A minibinder against a Spirosoma response regulator receiver protein

A loop phenylalanine, lying near a tyrosine and the leucines of a helix, marked the binding site on this Spirosoma response regulator receiver protein. All structures and binding outcomes here were computed, and none was measured in an experiment.

Target sequence: METTRSLSIFILDDNPFCGTITEQHIRNLDYTDVDLFTDEETCLNQLGRRPDIIFLDYPSKSPDGLDIIRKIGRINPDIYIVVFTDQENREATVHSRKYGAFDYVVRGHDDLNKIHTVLKKIEEVMTLLELRPPGSTTLHRS

Starting binder sequence: MSKKLSKKELKKKAKKSNKQYFKVKKMIKEFAKKHPENKEIIDIFFSALKQIKRYMDNGQFDKALILFERLKRKVRKAQ

Predicted complex (target, then binder):
């Protein structure tokens, strides 16, 4: 009846309250394979589990904001990275738009809708490029 | 010695991949010009191109070249 989404999603967010809200939004969209990390090292050590997507809201040590994005890309470049920002288009996020992340989401009161839009976009891209099945169910009512 | 030849081959594949990136980008722009009402699929095409570019930027040139061909086929099919 409902579709069960099969994508594996990590959330790396140094603010556990914001991370939990993000996790709840994603689960409300019927994703069940969701893990929240509040520590960079712990998250990176789990990349052997091969998540499809990482939602990233974590401070960067480098001035360009790309150190974590580069680390993820070196470990597994297949991972789609979505970066949350609470600032206007400044500092660290300007450069990473060119290089590392699939998409950026400015936090606000419509976060659920923005998360839904980016997840749908990633699934459509995966389908278009024949990389991965987008969902676990194939039963469609006509 | 063999590393030297491998670096030269990687540089050549990087140039080829970059050329394909701009070719496919142009194809999507032309599709968008002809079908401006198809905003959702145009966004999907550009998003796919961005992900292939990420494979290029991480040095996965052979994968990127295969995916550029797939994306070109999908853009043509959507005409």
């Amino acid at each position: 009846m409902e579709t069960t989404r099969s994508l594996s999603i990590f959330i790396l967010d140094d603010n556990p309250f914001c991370g939990t809200i993000t996790e709840q939004h994603i689960r409300n969209l019927d994703y069940t394979d969701v893990d929240l990390f509040t520590d960079e090292e712990t998250c990176l050590n789990q990349l052997g589990r091969r998540p499809d997507i990482i939602f990233l809201d974590y401070p960067s040590k480098s001035p360009d904001g790309l150190d974590i994005i580069r680390k993820i890309g070196r470990i597994n470049p297949d991972i789609y990275i979505v970066v949350f920002t609470d600032q206007e288009n400044r500092e660290a996020t300007v450069h990473s738009r060119k290089y590392g992340a699939f998409d950026y989401v400015v936090r606000g009161h419509d976060d659920l809708n923005k998360i839904h839009t980016v997840l749908k976009k990633i699934e459509e891209v995966m389908t278009l490029l024949e990389l991965r099945p987008p969902g676990s169910t194939t039963l469609h009512r006509s | 010695m063999s590393k030297k030849l491998s670096k030269k081959e990687l540089k050549k594949k990087a140039k080829k991949s970059n050329k394909q990136y701009f070719k496919v980008k142009k194809m999507i722009k032309e599709f968008a010009k002809k079908h401006p009402e198809n905003k959702e699929i145009i966004d999907i095409f550009f998003s796919a191109l961005k992900q292939i570019k990420r494979y290029m930027d991480n040095g996965q040139f052979d994968k990127a070249l295969i995916l550029f061909e797939r994306l070109k086929r999908k853009v043509r099919k959507a005409q």

The binder's second helix lay across target Tyr80, Phe102 and the helix from Lys121 to Leu129, while its third helix reached Asp78, Glu130 and Leu131. Below, Gly73 and all residues numbered 77 or higher belong to the target, and the rest to the binder. Each step altered the baseline, the best design up to that point.

1. With Q51K/I52T/R54Y/L67R, the modelled interface improved. Gln51 had simply rested on target Tyr80, whereas Lys51 also hydrogen-bonded to the backbone of Pro77, Asp78 and Ile79 and touched Phe102 and Leu129. Lysine plausibly suited this spot because its amine can serve several backbone carbonyls while its carbon chain lies against hydrophobic residues. Tyr54 exchanged arginine's backbone bonds to Ile79 and Gly100 for one to Gly73, Arg67 paired with Glu130, and Thr52 drew back from Leu129. Credit could not be divided, and the whole set became the baseline.

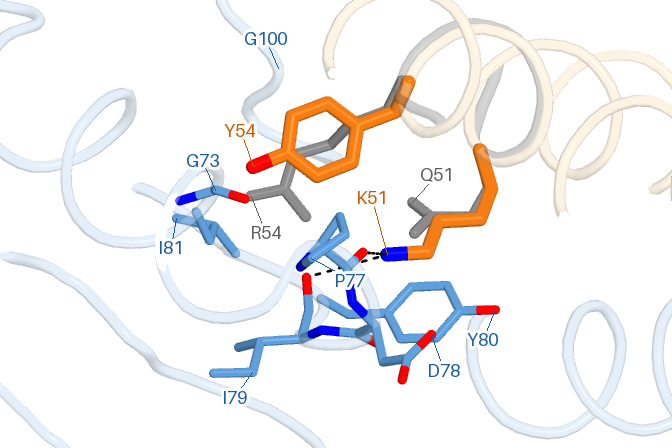
R54Y and Q51K near target Gly73, Pro77 to Ile81 and Gly100, with old side chains gray, new ones orange and target residues blue. These views use one predicted model apiece and draw its polar contacts as dashes; the text counts only contacts that most of the models share.

2. K50H/Y54I/Q60R/R73K was expected to enhance affinity. Binder Lys50 had sat close to target Arg97, positive beside positive. The largely neutral His50 packed against Arg97 and Phe102 and bonded to the Ala101 backbone, perhaps relieving a repulsion. Ile54 kept only the Gly100 contact, Arg60 lay on Pro77 as glutamine had, and Lys73 stayed clear of the target. These substitutions were carried into the baseline.

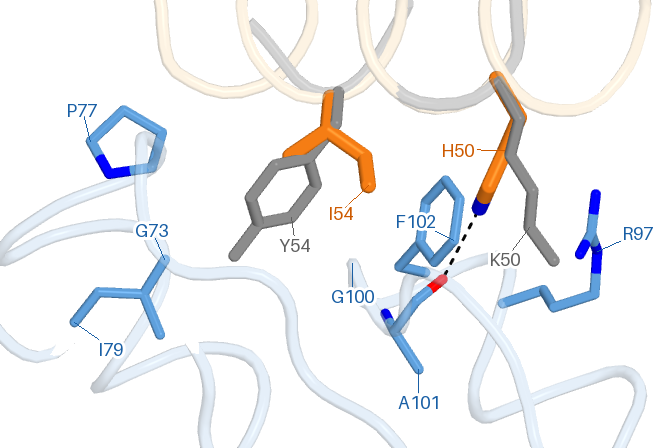
Y54I and K50H beside target Gly73, Arg97, Gly100, Ala101 and Phe102.

3. Predicted affinity fell sharply with K51R/R70Y/L71I/K74S. Arg51 preserved lysine's backbone bonds, and Ile71 and Ser74 both touched target Leu128. The clearest loss was at position 70, where tyrosine lacked arginine's hydrogen bonds to the Leu129 and Glu130 backbone, possibly loosening the third helix.

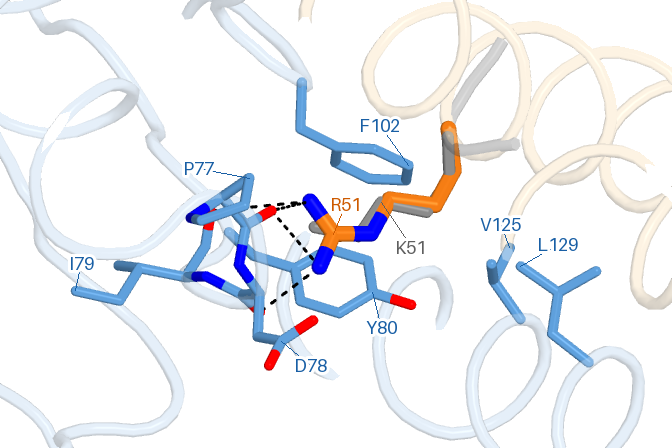
K51R among target Pro77 to Tyr80, Phe102, Val125 and Leu129.

4. I44Y/F45R/T52R/N58I was predicted to be severely damaging. The variant could not be placed reliably, leaving its contacts unknown. Binder Ile44 and Phe45 had both covered target Leu128, so a bulky ring and a charge there may have spoiled a hydrophobic fit.

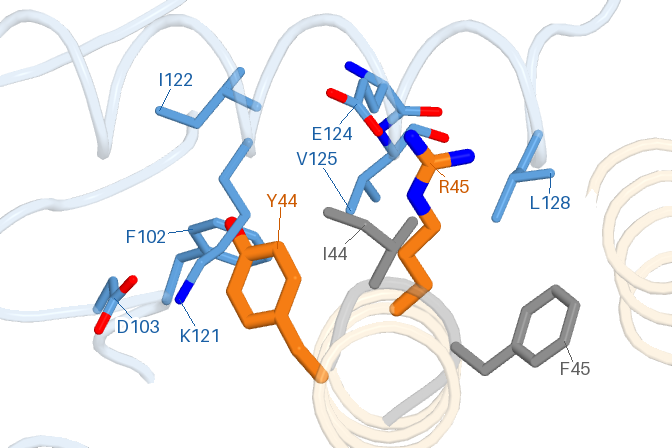
I44Y and F45R, overlaid on the baseline pose, near target Lys121, Glu124, Val125 and Leu128.

5. I44E/A48L/K51A/R67N was expected to reduce affinity greatly, and its binding position was uncertain. Alanine could not supply Lys51's backbone bonds, Glu44 would bring like charge toward target Glu124, and Leu48 might crowd Val125 and Leu129. Any of these could have contributed.

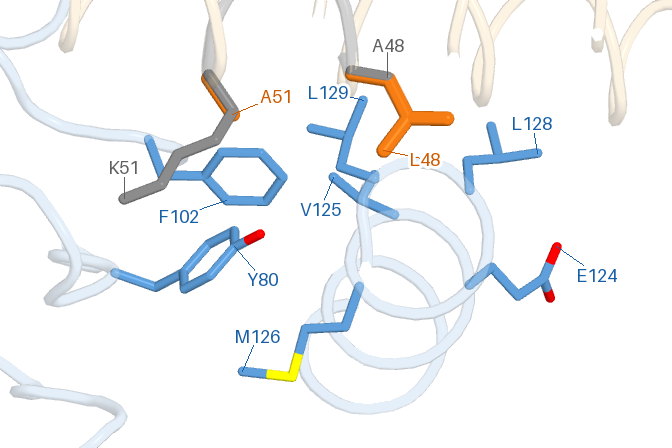
K51A and A48L, overlaid on the baseline pose, near target Tyr80, Phe102, Val125 and Leu129.

6. Q20R/K25R/H50F/R67L left predicted affinity about level, and the baseline stood. Phe50 packed on target Arg97 and Phe102 without histidine's bond to Ala101, suggesting that this bond was dispensable. Leu67 touched Leu131 instead of Leu129, and binder Arg70 and Lys74 formed salt bridges with Glu130. The first-helix substitutions lay away from the interface.

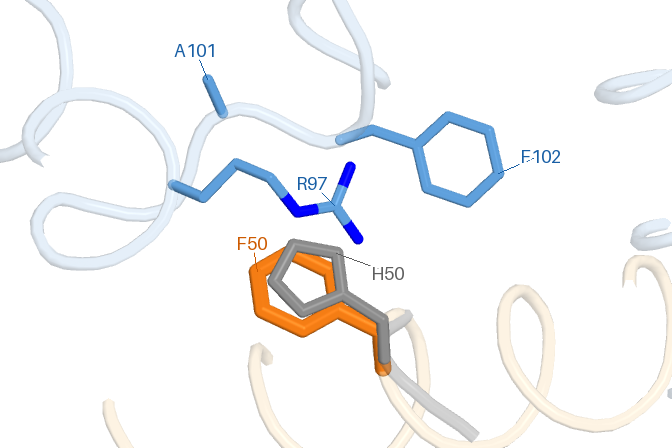
H50F beside target Arg97, Ala101 and Phe102.

7. S6T/F22L/A48S/R67L was predicted to be tolerated, though not adopted. Ser48, nearly as small as alanine, kept target Leu129 but lost Val125. Leu67 lay against Leu129 and Leu131, and Arg70 again paired with Glu130. Neither Thr6 nor Leu22 engaged the target.

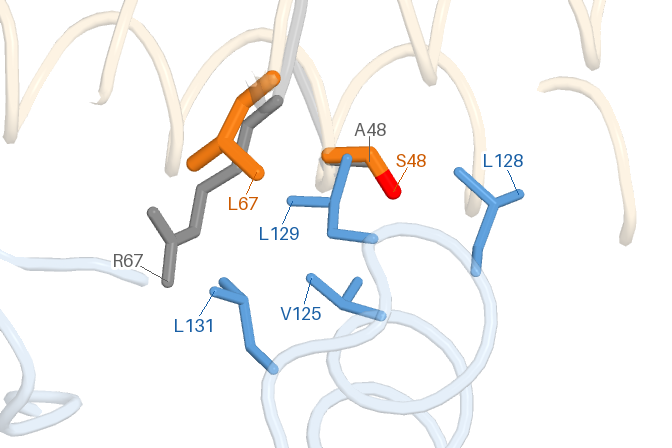
A48S and R67L near target Val125, Leu128, Leu129 and Leu131.

8. The modelled interface deteriorated with D43S/Y55F/I66L/L71E. Ser43 gave up the salt bridge to target Lys121, and Phe55 kept its packing but had no hydroxyl to bond with Asp78. Leu66 made no lasting contact, while Glu71 put a charge against hydrophobic Leu129, a plausible cost. No single cause could be separated.

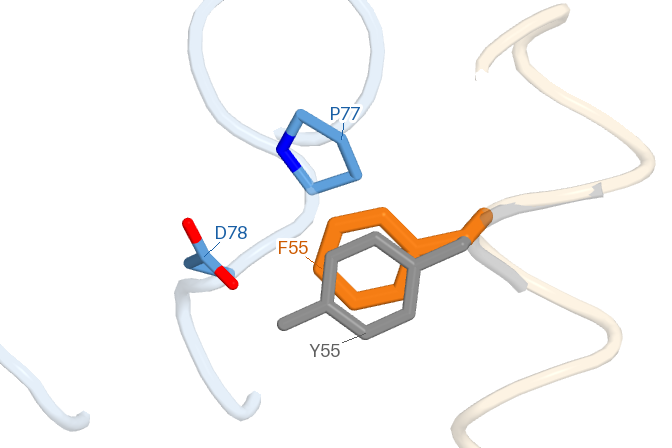
Y55F beside target Pro77 and Asp78.

9. D43L/K51Q/I66M/R70Y lowered predicted affinity. Of lysine's backbone partners, Gln51 retained only target Pro77, and Tyr70 again lacked the bonds to Leu129 and Glu130. Leu43 replaced the Lys121 salt bridge with packing, and Met66 stood clear. Weaker backbone anchoring from both helices was a likely explanation.

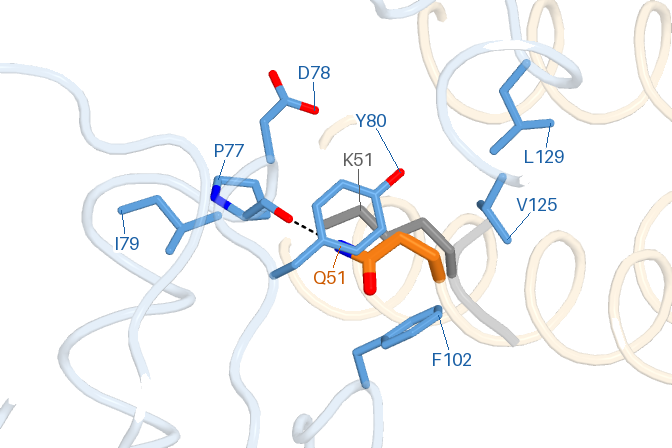
K51Q among target Pro77 to Tyr80, Phe102, Val125 and Leu129.

10. With F45N/Y55N/R67K/L71F, the modelled interface deteriorated badly. Asn45 only grazed target Leu128, and Asn55 bonded to Asp78 but no longer packed on it or Pro77. Lys67 stayed on Leu129. Phe71 reached Leu128, apparently without making up for the hydrophobic cover that Phe45 had provided.

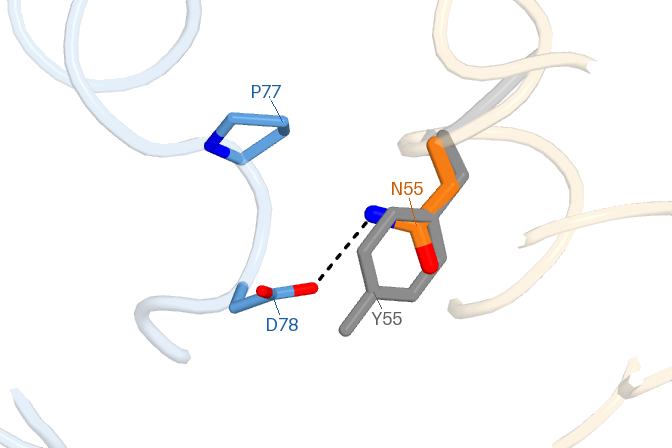
Y55N beside target Pro77 and Asp78.

11. I44N/S47Y/K51I/R70Y brought a steep fall in predicted affinity. Ile51, which has no side-chain donor, lost the loop backbone, while the much larger Tyr47 took over contact with target Tyr80. Asn44 bonded to Glu124 but left Leu128, and Tyr70 held only Glu130. The new contacts seemed a poor exchange for the old anchors.

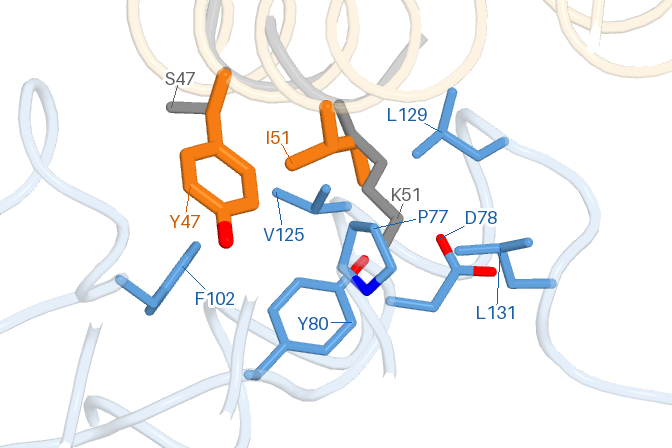
K51I and S47Y near target Tyr80, Phe102, Val125 and Leu129, with the baseline binder overlaid on the new pose.

12. S47A/A48S/F68L/V75I was predicted to be highly damaging, and no dependable complex emerged. Ser47 had touched target Phe102 and Lys121, and Ala48 had touched Val125 and Leu129, but both changes were small and A48S had been tolerated in step 7. Phe68 and Val75 had not engaged the target, so the contacts did not explain the result.

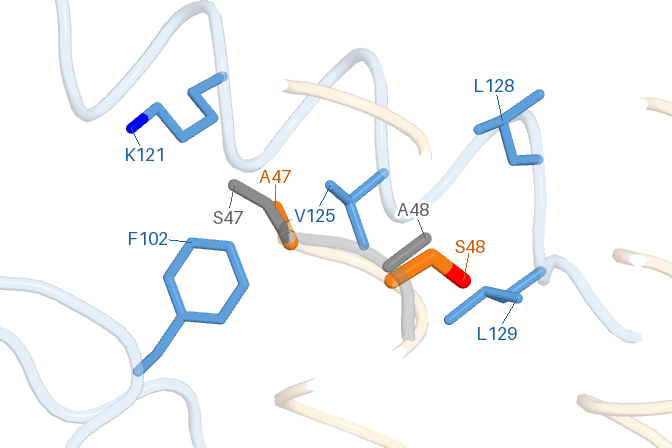
A48S and S47A, overlaid on the baseline pose, near target Phe102, Lys121, Val125 and Leu129.

13. Predicted affinity dropped heavily with I44F/T52K/N58L/R70I, whose placement was also unreliable. Phenylalanine may have fitted poorly where Ile44 met target Lys121, Glu124 and Leu128, and Ile70 could not reproduce arginine's hydrogen bonds. The effects of Lys52 near Leu129 and Leu58 near Pro77 remained unknown.

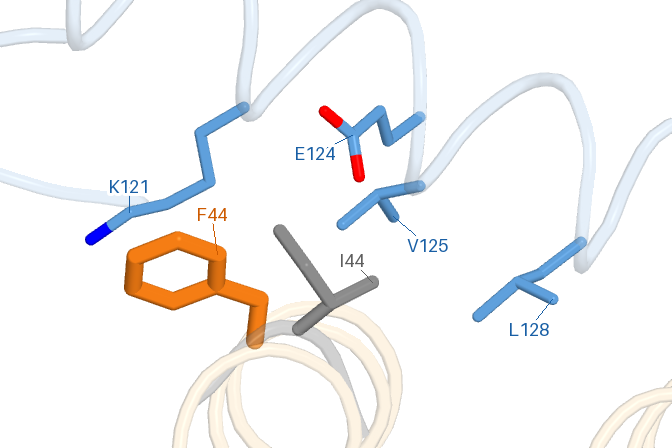
I44F, overlaid on the baseline pose, near target Lys121, Glu124, Val125 and Leu128.

14. M1N/F22L/A48S/K74A was expected to reduce affinity markedly. The binder shifted, with Ile44 moving from target Lys121 and Glu124 toward Val125 and Leu129, and Asp43 losing its salt bridge. Ala74 touched Leu129, whereas lysine had lain on Leu128. Since F22L and A48S had been tolerated in step 7 and residue 1 made no contact, K74A was the leading suspect, though unproven.

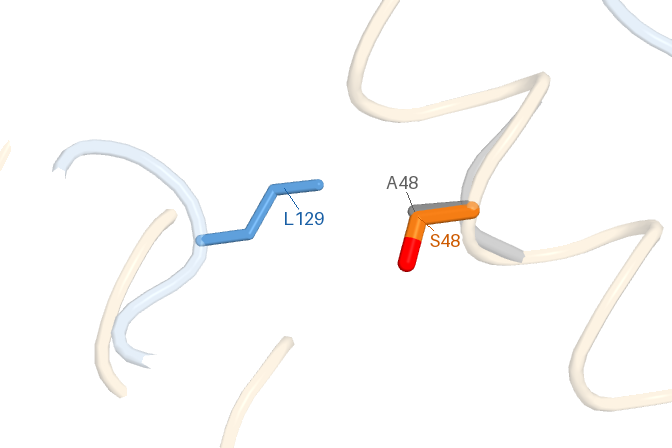
A48S beside target Leu129, with the baseline binder overlaid on the new pose.

15. The modelled interface deteriorated greatly with I44L/K51R/I54M/R67Q. Leu44 traded target Lys121 for Val125. Arg51 gained a bond to Tyr80 but lost the one to Pro77, from which binder Tyr55 also lifted. Met54 and Gln67 kept their predecessors' contacts. These modest changes hardly explained so large a loss, although shape at positions 44 and 51 may have mattered.

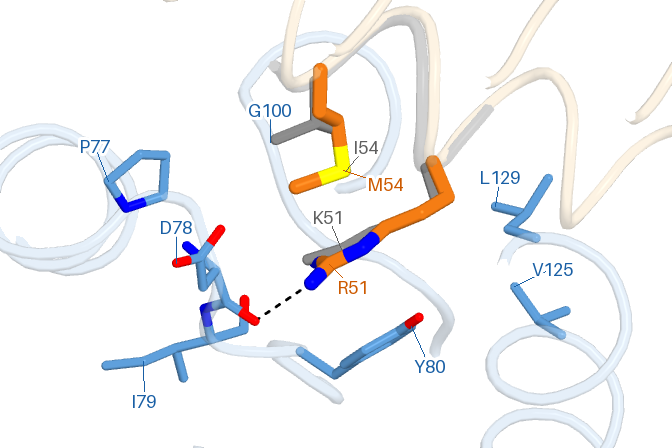
K51R and I54M near target Pro77 to Tyr80, Gly100, Val125 and Leu129.

16. Predicted affinity held roughly steady with D43K/S47A/A48S/R67L, which did not displace the baseline. Lys43 lost the bridge to target Lys121, Ala47 kept serine's contacts, and Ser48 stayed on Leu129. Leu67 touched Leu131, while Arg70 and Lys74 paired with Glu130, possibly compensating. Tolerance of S47A/A48S here hinted that step 12 had suffered from F68L or V75I, perhaps through the binder's own packing.

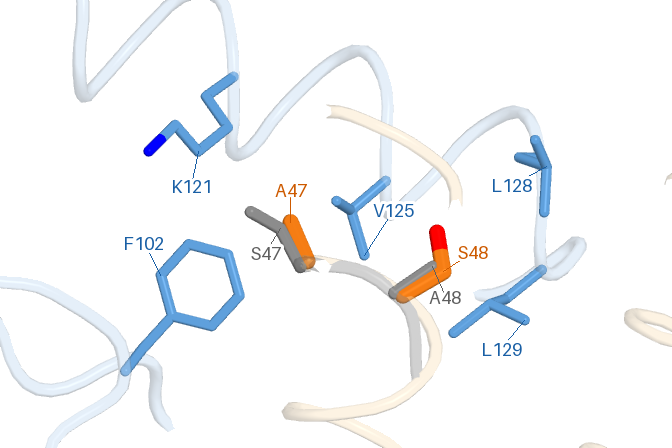
S47A and A48S near target Phe102, Lys121, Val125 and Leu129.

17. D43E/Y55I/K63D/R67K was predicted to be neutral, so the baseline stayed. Glu43 preserved the Lys121 salt bridge and Lys67 the Leu129 contact. Ile55 only brushed target Pro77 and Asp78, and Asp63 put like charge beside Asp78, but binder Arg60 stepped in as its salt-bridge partner. This edge of the interface appeared adaptable.

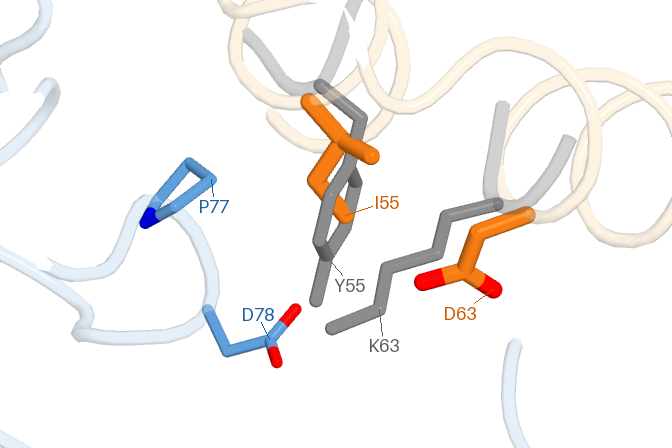
Y55I and K63D beside target Pro77 and Asp78.

18. With D43Y/I44L/K51L/R67Q, predicted affinity fell a long way. Leu51 packed on target Tyr80, Phe102 and Val125 but made no backbone bonds, suggesting that hydrophobic contact alone was insufficient there. Leu44 again left Lys121, although Tyr43 bonded to it. Gln67 scarcely reached Leu129, and Tyr55 lost its bond to Asp78.

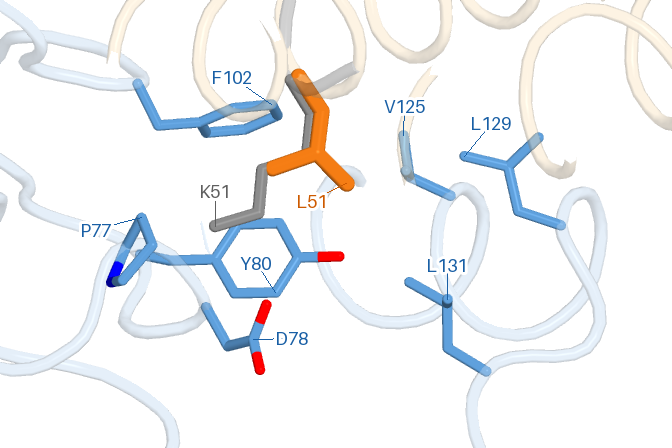
K51L among target Pro77, Asp78, Tyr80, Phe102, Val125 and Leu129.

The best design overall came from step 2 and carried K50H/Q51K/I52T/R54I/Q60R/L67R/R73K relative to the start. Its interface was modelled with confidence and was far better than the starting one.

Final binder sequence: MSKKLSKKELKKKAKKSNKQYFKVKKMIKEFAKKHPENKEIIDIFFSALHKTKIYMDNGRFDKALIRFERLKKKVRKAQ

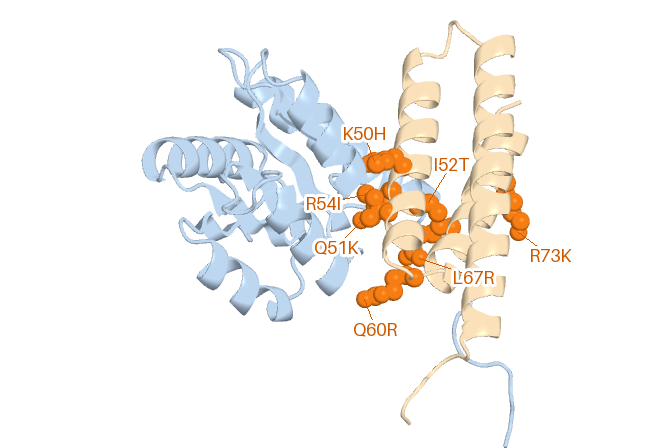
The final complex, with the target pale blue, the binder pale orange and side chains that differ from the start as orange spheres.

The predictions favored a binder that covered the target's hydrophobic patch and hydrogen-bonded to exposed backbone on either side. That meant lysine at binder position 51 for the Pro77 to Ile79 loop, arginine at 70 for Leu129 and Glu130, and Ile44, Phe45 and the long chain of Lys74 around Leu128. Every variant replacing any of these fared worse, though always alongside other substitutions. Small residues suited positions 47 and 48, and a neutral ring suited position 50 beside Arg97 and Phe102. Positions 43, 55, 63 and 67 allowed more freedom. The predictions argued against bulk at 47 or 48, polar or aromatic replacements at 44, loss of the hydrophobic side chain at 45, and even seemingly conservative swaps of Ile44 or Lys51.